User: What surface does this 93-residue minibinder cover on its target, DNA-directed RNA polymerase subunit beta from Nocardia?

Target: MRTEPPPWGTTAQQRCDYYRRACGIPAFIPEWCAQQILAPGAEISAITMPRILGLSVAADLMSAGHHGPISCYPPARRWMFLTEPDLPDDREPVGMAAANAGIVTDTDIPLPSPGARHAAARIWIVPPVSTAFPSRSAVVSALRRCAAQR

Starting binder: RRRRRDDDDDDDLFLDILDELLDILTFMRRRGEYGLSNMVKALKLYGYDLNGKYGKELKEAVKEFEKSDKEDDDAVERVIRKIRRIKRKVRRA

This is the structural model for those sequences.
Amino acid sequence: MRTEPPPWGTTAQQRCDYYRRACGIPAFIPEWCAQQILAPGAEISAITMPRILGLSVAADLMSAGHHGPISCYPPARRWMFLTEPDLPDDREPVGMAAANAGIVTDTDIPLPSPGARHAAARIWIVPPVSTAFPSRSAVVSALRRCAAQR
Amino acid sequence: RRRRRDDDDDDDLFLDILDELLDILTFMRRRGEYGLSNMVKALKLYGYDLNGKYGKELKEAVKEFEKSDKEDDDAVERVIRKIRRIKRKVRRA
Repeated sequence: MRTEPPPWGTTAQQRCDYYRRACGIPAFIPEWCAQQILAPGAEISAITMPRILGLSVAADLMSAGHHGPISCYPPARRWMFLTEPDLPDDREPVGMAAANAGIVTDTDIPLPSPGARHAAARIWIVPPVSTAFPSRSAVVSALRRCAAQR
Repeated sequence: RRRRRDDDDDDDLFLDILDELLDILTFMRRRGEYGLSNMVKALKLYGYDLNGKYGKELKEAVKEFEKSDKEDDDAVERVIRKIRRIKRKVRRA
């Protein structure tokens, strides 16, 4: 047996295939950059927040059984929680702006990719391992609980 | 700022990875949230890819922590100290 291979591959194409097949993320490699992997914002959503709040929210979600994917661009000191959109929201959830948090629904979302450098570099704080993602509502609820604990 | 190619960007990202780890470990210690320890796994590997010399030192320090009792405050404090030491070394290099 050779050494255990990474579950998500070592090339951008292999990683993109893993996201699609194992995680249900409609990932693609844009024609303009072979090292970048994106998820269409129209098909997946994310919630961004400062790292310190993200730690509290992640702990709350894990206590509720959610181990969903969290990525970041480390220089930004912000975490991005990938979510399933559960309903269109025509109102901004209470407390998001005050917490410096936001919902991302219409922008392509960069995903960690081998060989991505500089502004394209992303890492997983919690990697995706299945098709199970927390809903947008679950993350917003955890965020509200964490903000109320001040 | 140095005029070196992408190596300077890798070192800056490595320092940012160290800060990420320090924030996670400090939060675990301060708030008693030791269930978050799995977050360090991907970060140590990414750090290894960014800086071979100090990334190896980081990977070894985090592996030592992963073998310890995660609720052991002394173990968390030791890995925090080792990461801070690595951070100082990278800044001097």

Expert: Two binder helices cover a hydrophobic patch that includes the target's Leu55, Met62, Pro74, Trp79, Ile123 and Ile125, bordered by its Arg51, Arg77, Arg117 and His118. All structures and binding effects here are computed, not measured. Each mutant is compared with the parent sequence, the best design so far.

User: Would E20Y/D23W/M39W hurt how this binder sticks?

Expert: Yes, it's predicted to hurt badly. In the parent sequence, Glu20 and Asp23 form salt bridges with target Arg51, while Met39 rests against target Trp79. The mutant has no reliable placement, possibly because it trades both charges and a flexible side chain for bulky rings.

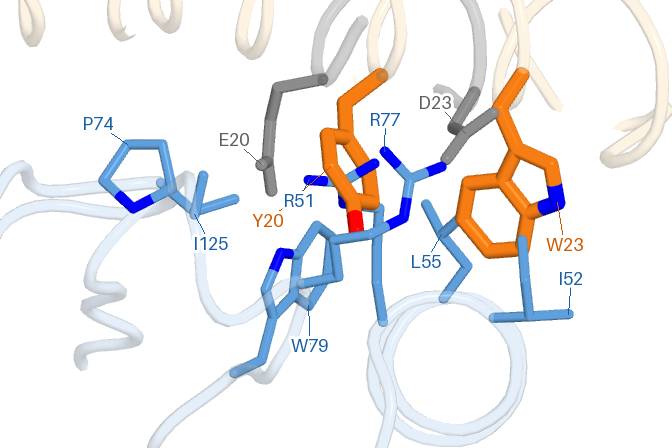
E20Y/D23W overlaid on the parent pose near target Arg51, Ile52 and Trp79, with old side chains gray, new ones orange and target residues blue. Throughout, dashed lines are the polar contacts of just the one model drawn; the description keeps to bonds found in a majority of the models.

User: Which direction does binding move with D16L/E20T/L43A?

Expert: Sharply downward, in the prediction. Binder Leu16 still meets target Pro74 and Pro75, but Thr20 gives up the salt bridge to target Arg51 and the hydrogen bond to target Trp79. Binder Ala43 loses target Ile123 and Ile125, and the binder shifts. The shorter side chains probably lack the reach.

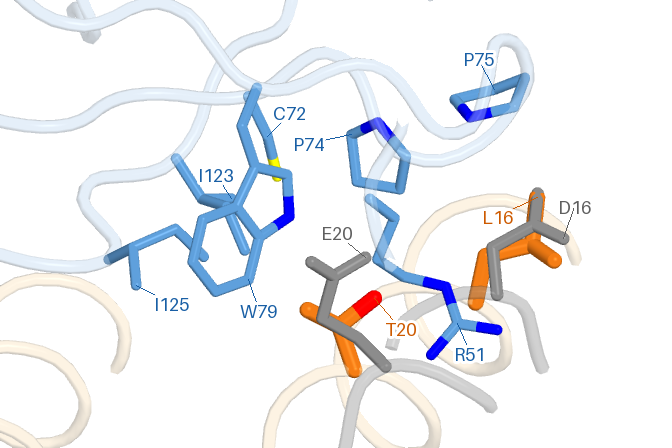
E20T and D16L with target Arg51, Pro74, Pro75 and Trp79.

User: How does D6E/D16L/I24T change affinity?

Expert: It's expected to lower it greatly, with no dependable binding arrangement. Binder Ile24 normally sits against target Leu55 and Trp79, which may suit a small, polar threonine poorly, though that swap isn't isolated.

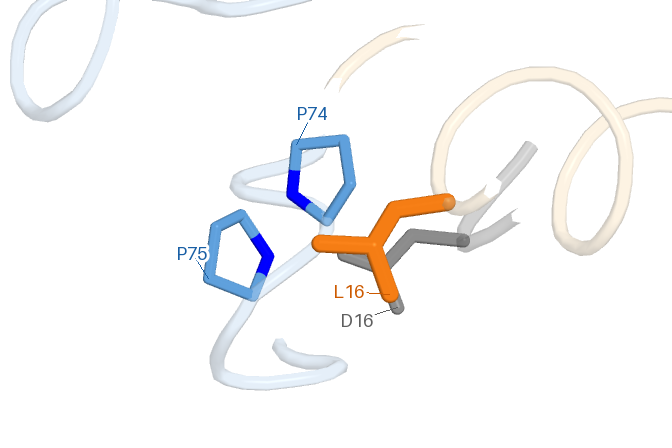
D16L beside target Pro74 and Pro75.

User: Would D23N/F27M/A42I be a stronger or a weaker candidate?

Expert: Weaker, by prediction. Neutral binder Asn23 loses the salt bridge to target Arg51. In a shifted pose, binder Met27 reaches target Met62 and Trp79, and binder Ile42 meets target Trp124, but binder Ile24 leaves its hydrophobic partners. The gains apparently don't cover the losses.

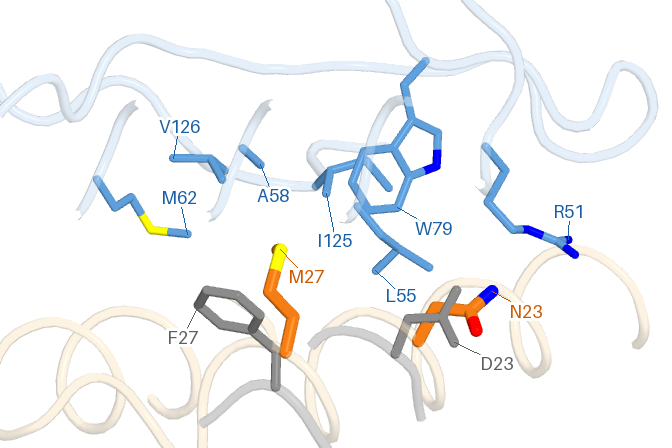
F27M and D23N near target Arg51, Leu55 and Met62, with the old binder overlaid on the new pose.

User: Would D9N/F27I hurt binding?

Expert: Yes, the predicted loss is large. Binder Asn9 drops the hydrogen bond to target His118, and Ile27 only grazes the target helix where phenylalanine covers Leu55 and Ser56. The binder moves, also breaking its Asp19 salt bridge with target Arg77.

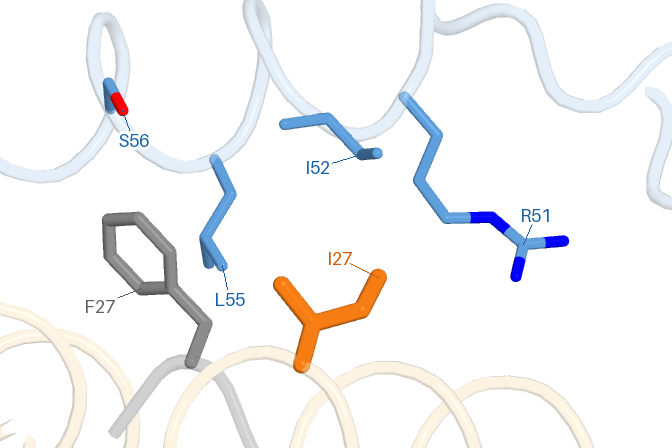
F27I with target Ile52, Leu55 and Ser56.

User: Which way does binding go with I17E/F27I/L43V?

Expert: Steeply downward, as modelled, and no trustworthy pose emerges. Binder position 17 puts a charge where isoleucine touches target Pro74, while positions 27 and 43 shrink. Together they plausibly erode the hydrophobic face of both helices.

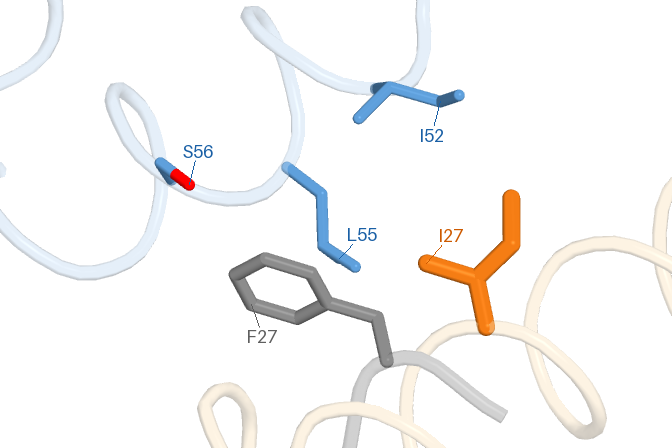
F27I near target Ile52, Leu55 and Ser56.

User: What does F27L/L36M do to affinity?

Expert: It's predicted to lower it substantially. Binder Leu27 now touches target Ala59 and Met62, the former partners of binder Leu36, while Met36 finds no lasting contact and the pose shifts. Both swaps stay hydrophobic, so shape seems to matter too.

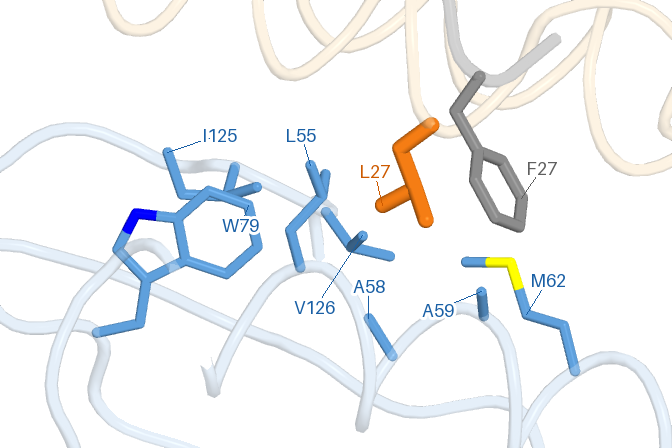
F27L near target Leu55, Ala59 and Met62, with the old binder superimposed on the new pose.

User: Is E33M/L43M a stronger or a weaker candidate?

Expert: Much weaker, the prediction suggests. Binder Glu33, in a loop, normally touches target Ala59, and binder Leu43 lies against target Ile123 and Ile125. Neither methionine holds a contact in the shifted complex, so a flexible hydrophobic chain may be an inadequate substitute.

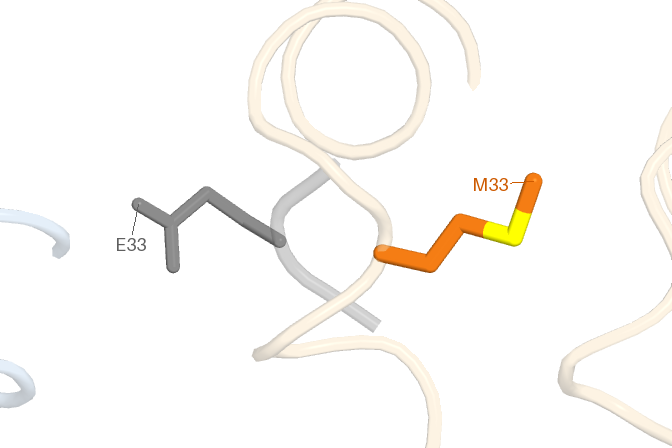
E33M with the old binder overlaid on the new pose and no target residue close enough to draw.

User: Would D16L/E20T/I24T hurt the interaction?

Expert: Yes, it's predicted to hurt. Binder Thr20 touches target Ile123 instead of bonding to Arg51 and Trp79, binder Thr24 loses target Leu55, and binder Leu16 keeps only target Pro75. The binder resettles, with its Met28 on target Met62, but that apparently doesn't compensate.

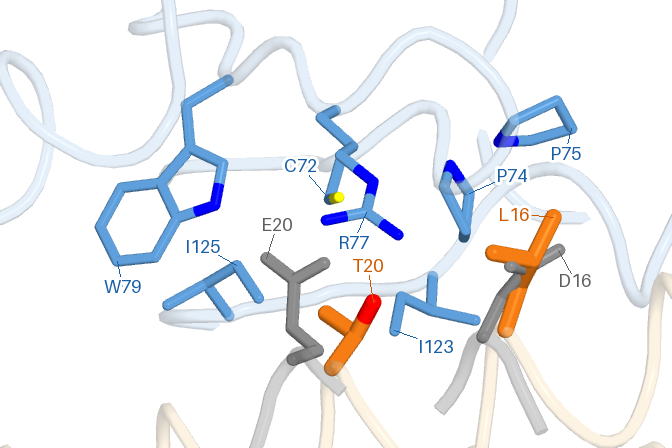
E20T and D16L with target Pro75, Trp79 and Ile123.

User: Which direction does binding move with D9E/A42Q?

Expert: Upward, in the prediction, so both swaps join the parent sequence. Binder Glu9 keeps its charge and the hydrogen bond to target His118. Binder Gln42 reaches target Pro127, whereas alanine only brushes target Trp124. Extra reach may help at these edges, though neither swap can take sole credit.

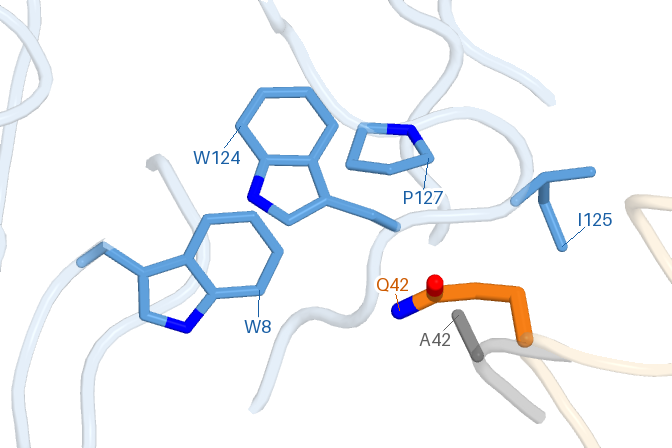
A42Q with target Trp8, Trp124 and Pro127.

User: How does D16H/I24T/M39F change affinity?

Expert: It's expected to lower it sharply. The binder adopts a different pose, its His16 still against target Pro74 and Pro75. Binder Thr24 and Phe39 both lose target Trp79, suggesting that the hydrophobic centre no longer fits.

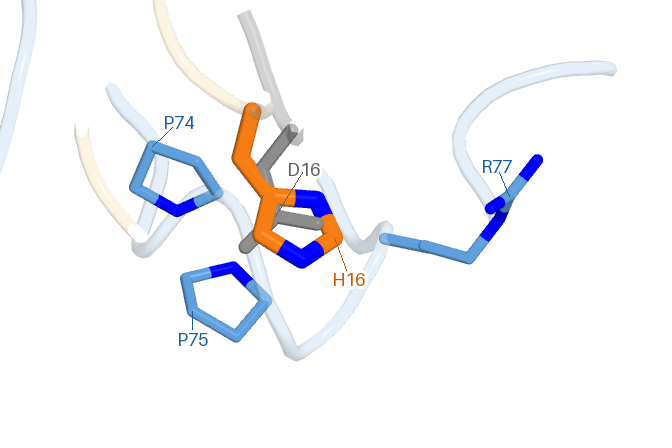
D16H beside target Pro74, Pro75 and Arg77.

User: Would L15V/E20T/I24T make a stronger or a weaker candidate?

Expert: Weaker, as computed. Binder position 15 has no stable contact either way. The threonines settle against target Cys72, Ile123 and Ile125, giving up target Arg51, Leu55 and Trp79, which probably explains the decline.

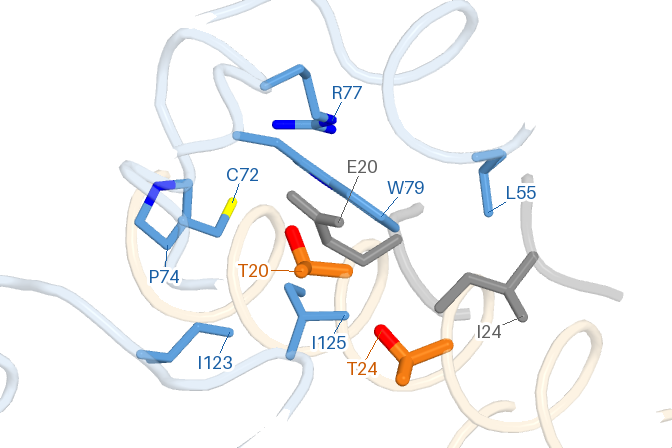
E20T/I24T with target Cys72, Trp79, Ile123 and Ile125.

User: Would Y46E/K59E/D69N hurt how it sticks?

Expert: No, it's predicted to have no real effect, and the parent sequence stays. Like tyrosine, binder Glu46 touches target Ile123 and hydrogen-bonds to the backbone of target Trp124, perhaps making the ring dispensable here. Binder Glu59 merely skims the target, and Asn69 makes no lasting contact.

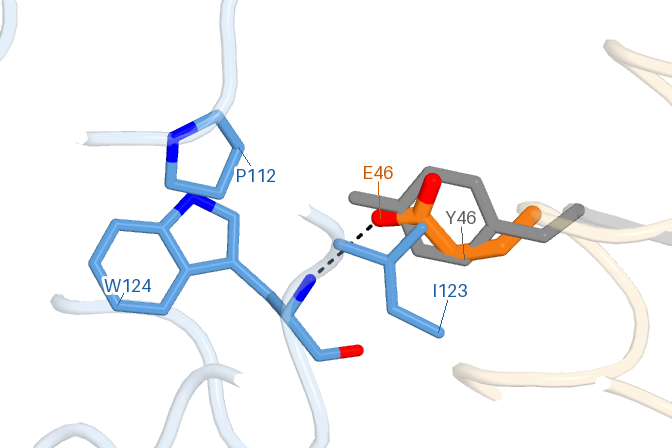
Y46E with target Pro112, Ile123 and Trp124.

User: Where does M39F/Y46E take binding?

Expert: Downward, as modelled. Binder Phe39 leaves target Trp79 and Val126 for Cys72 and Ile123, while binder Glu46 forms a salt bridge with target Arg15 in a shifted pose. Since the previous mutant tolerates Y46E, the rigid ring at 39 is the likelier cause.

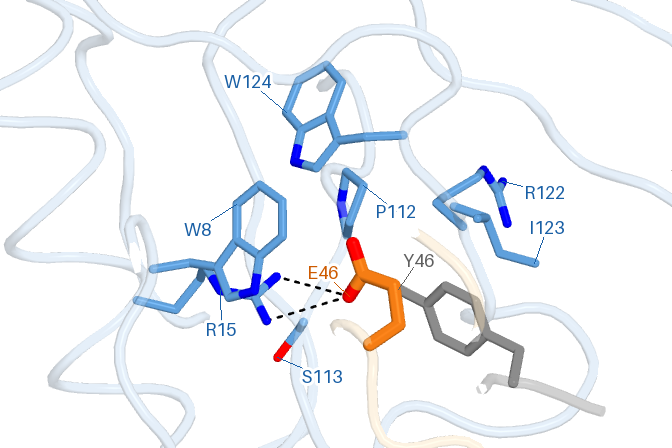
Y46E near target Arg15 and Pro112, with the old binder overlaid on the new pose.

User: How does R4T/D6E/E60K affect affinity?

Expert: It's predicted to raise it, and these swaps enter the parent sequence. Binder Glu6 reaches target His118, and binder Asp10 gains a hydrogen bond there, although binder Gln42 loses target Pro127. The longer acid may help, but it also appears in the unfavorable D6E/D16L/I24T. Binder Thr4 and Lys60 hold no target contact, leaving any contribution from them unexplained.

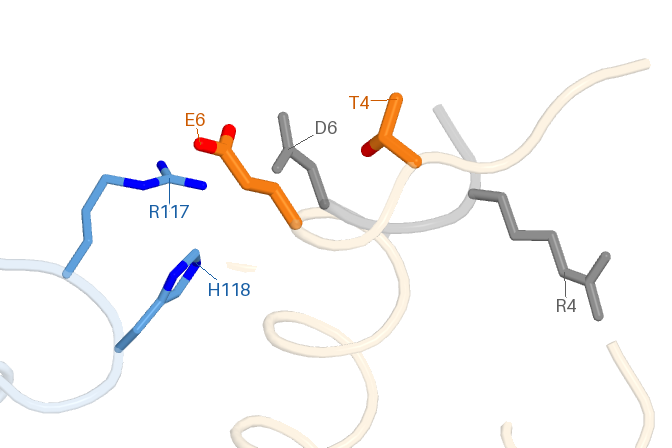
D6E and R4T with target Arg117 and His118, the old binder superimposed on the new pose.

User: Is E6N/E9D/Q42L stronger or weaker as a candidate?

Expert: Far weaker, by prediction. Binder Asn6 scarcely reaches target His118, and binder Asp9 and Asp10 lack their positions' former hydrogen bonds to it. Binder Leu42 touches target Pro127 instead of Trp8 and Trp124. A loosened hold on the histidine is a plausible cause, though Q42L may contribute.

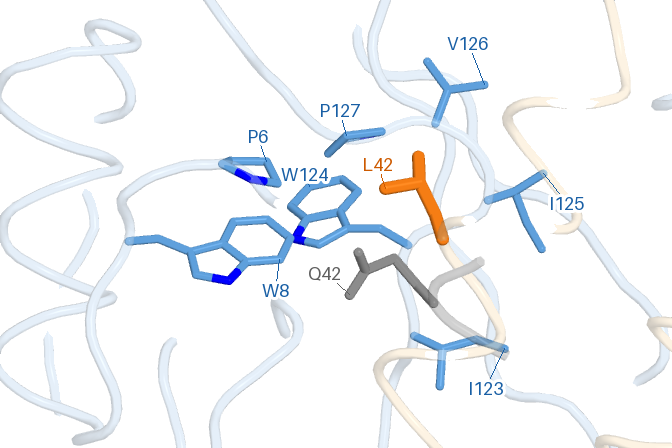
Q42L with target Trp8, Trp124 and Pro127.

User: Which design comes out best overall?

Expert: The predictions favor the starting binder plus R4T/D6E/D9E/A42Q/E60K, whose interface is modelled with confidence: RRRTREDDEDDDLFLDILDELLDILTFMRRRGEYGLSNMVKQLKLYGYDLNGKYGKELKKAVKEFEKSDKEDDDAVERVIRKIRRIKRKVRRA

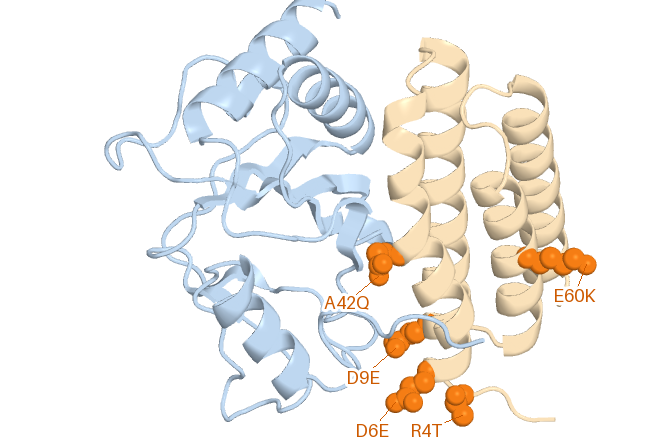
The whole final complex, with the target pale blue, the binder pale orange and side chains that differ from the start as orange spheres.

User: What does this target want from a binder?

Expert: The predictions favor keeping the hydrophobic centre: binder Ile24 and Phe27 on target Leu55, binder Leu36 on target Met62, and binder Met39 and Leu43 over target Trp79, Ile123 and Ile125. Around it they favor acids, with binder Glu20 and Asp23 facing target Arg51, and binder Glu6, Glu9 and Asp10 along the target's Arg117–His118 loop. Glutamine suits binder position 42, beside target Trp8 and Trp124, while position 46 can tolerate glutamate.

Because the swaps come in groups, individual preferences remain inferences. Still, the predictions disfavor mutants that neutralize those acids, put threonine at binder position 24 or an aromatic ring at 39, or replace the binder's Phe27 or Leu43, even with another hydrophobic side chain.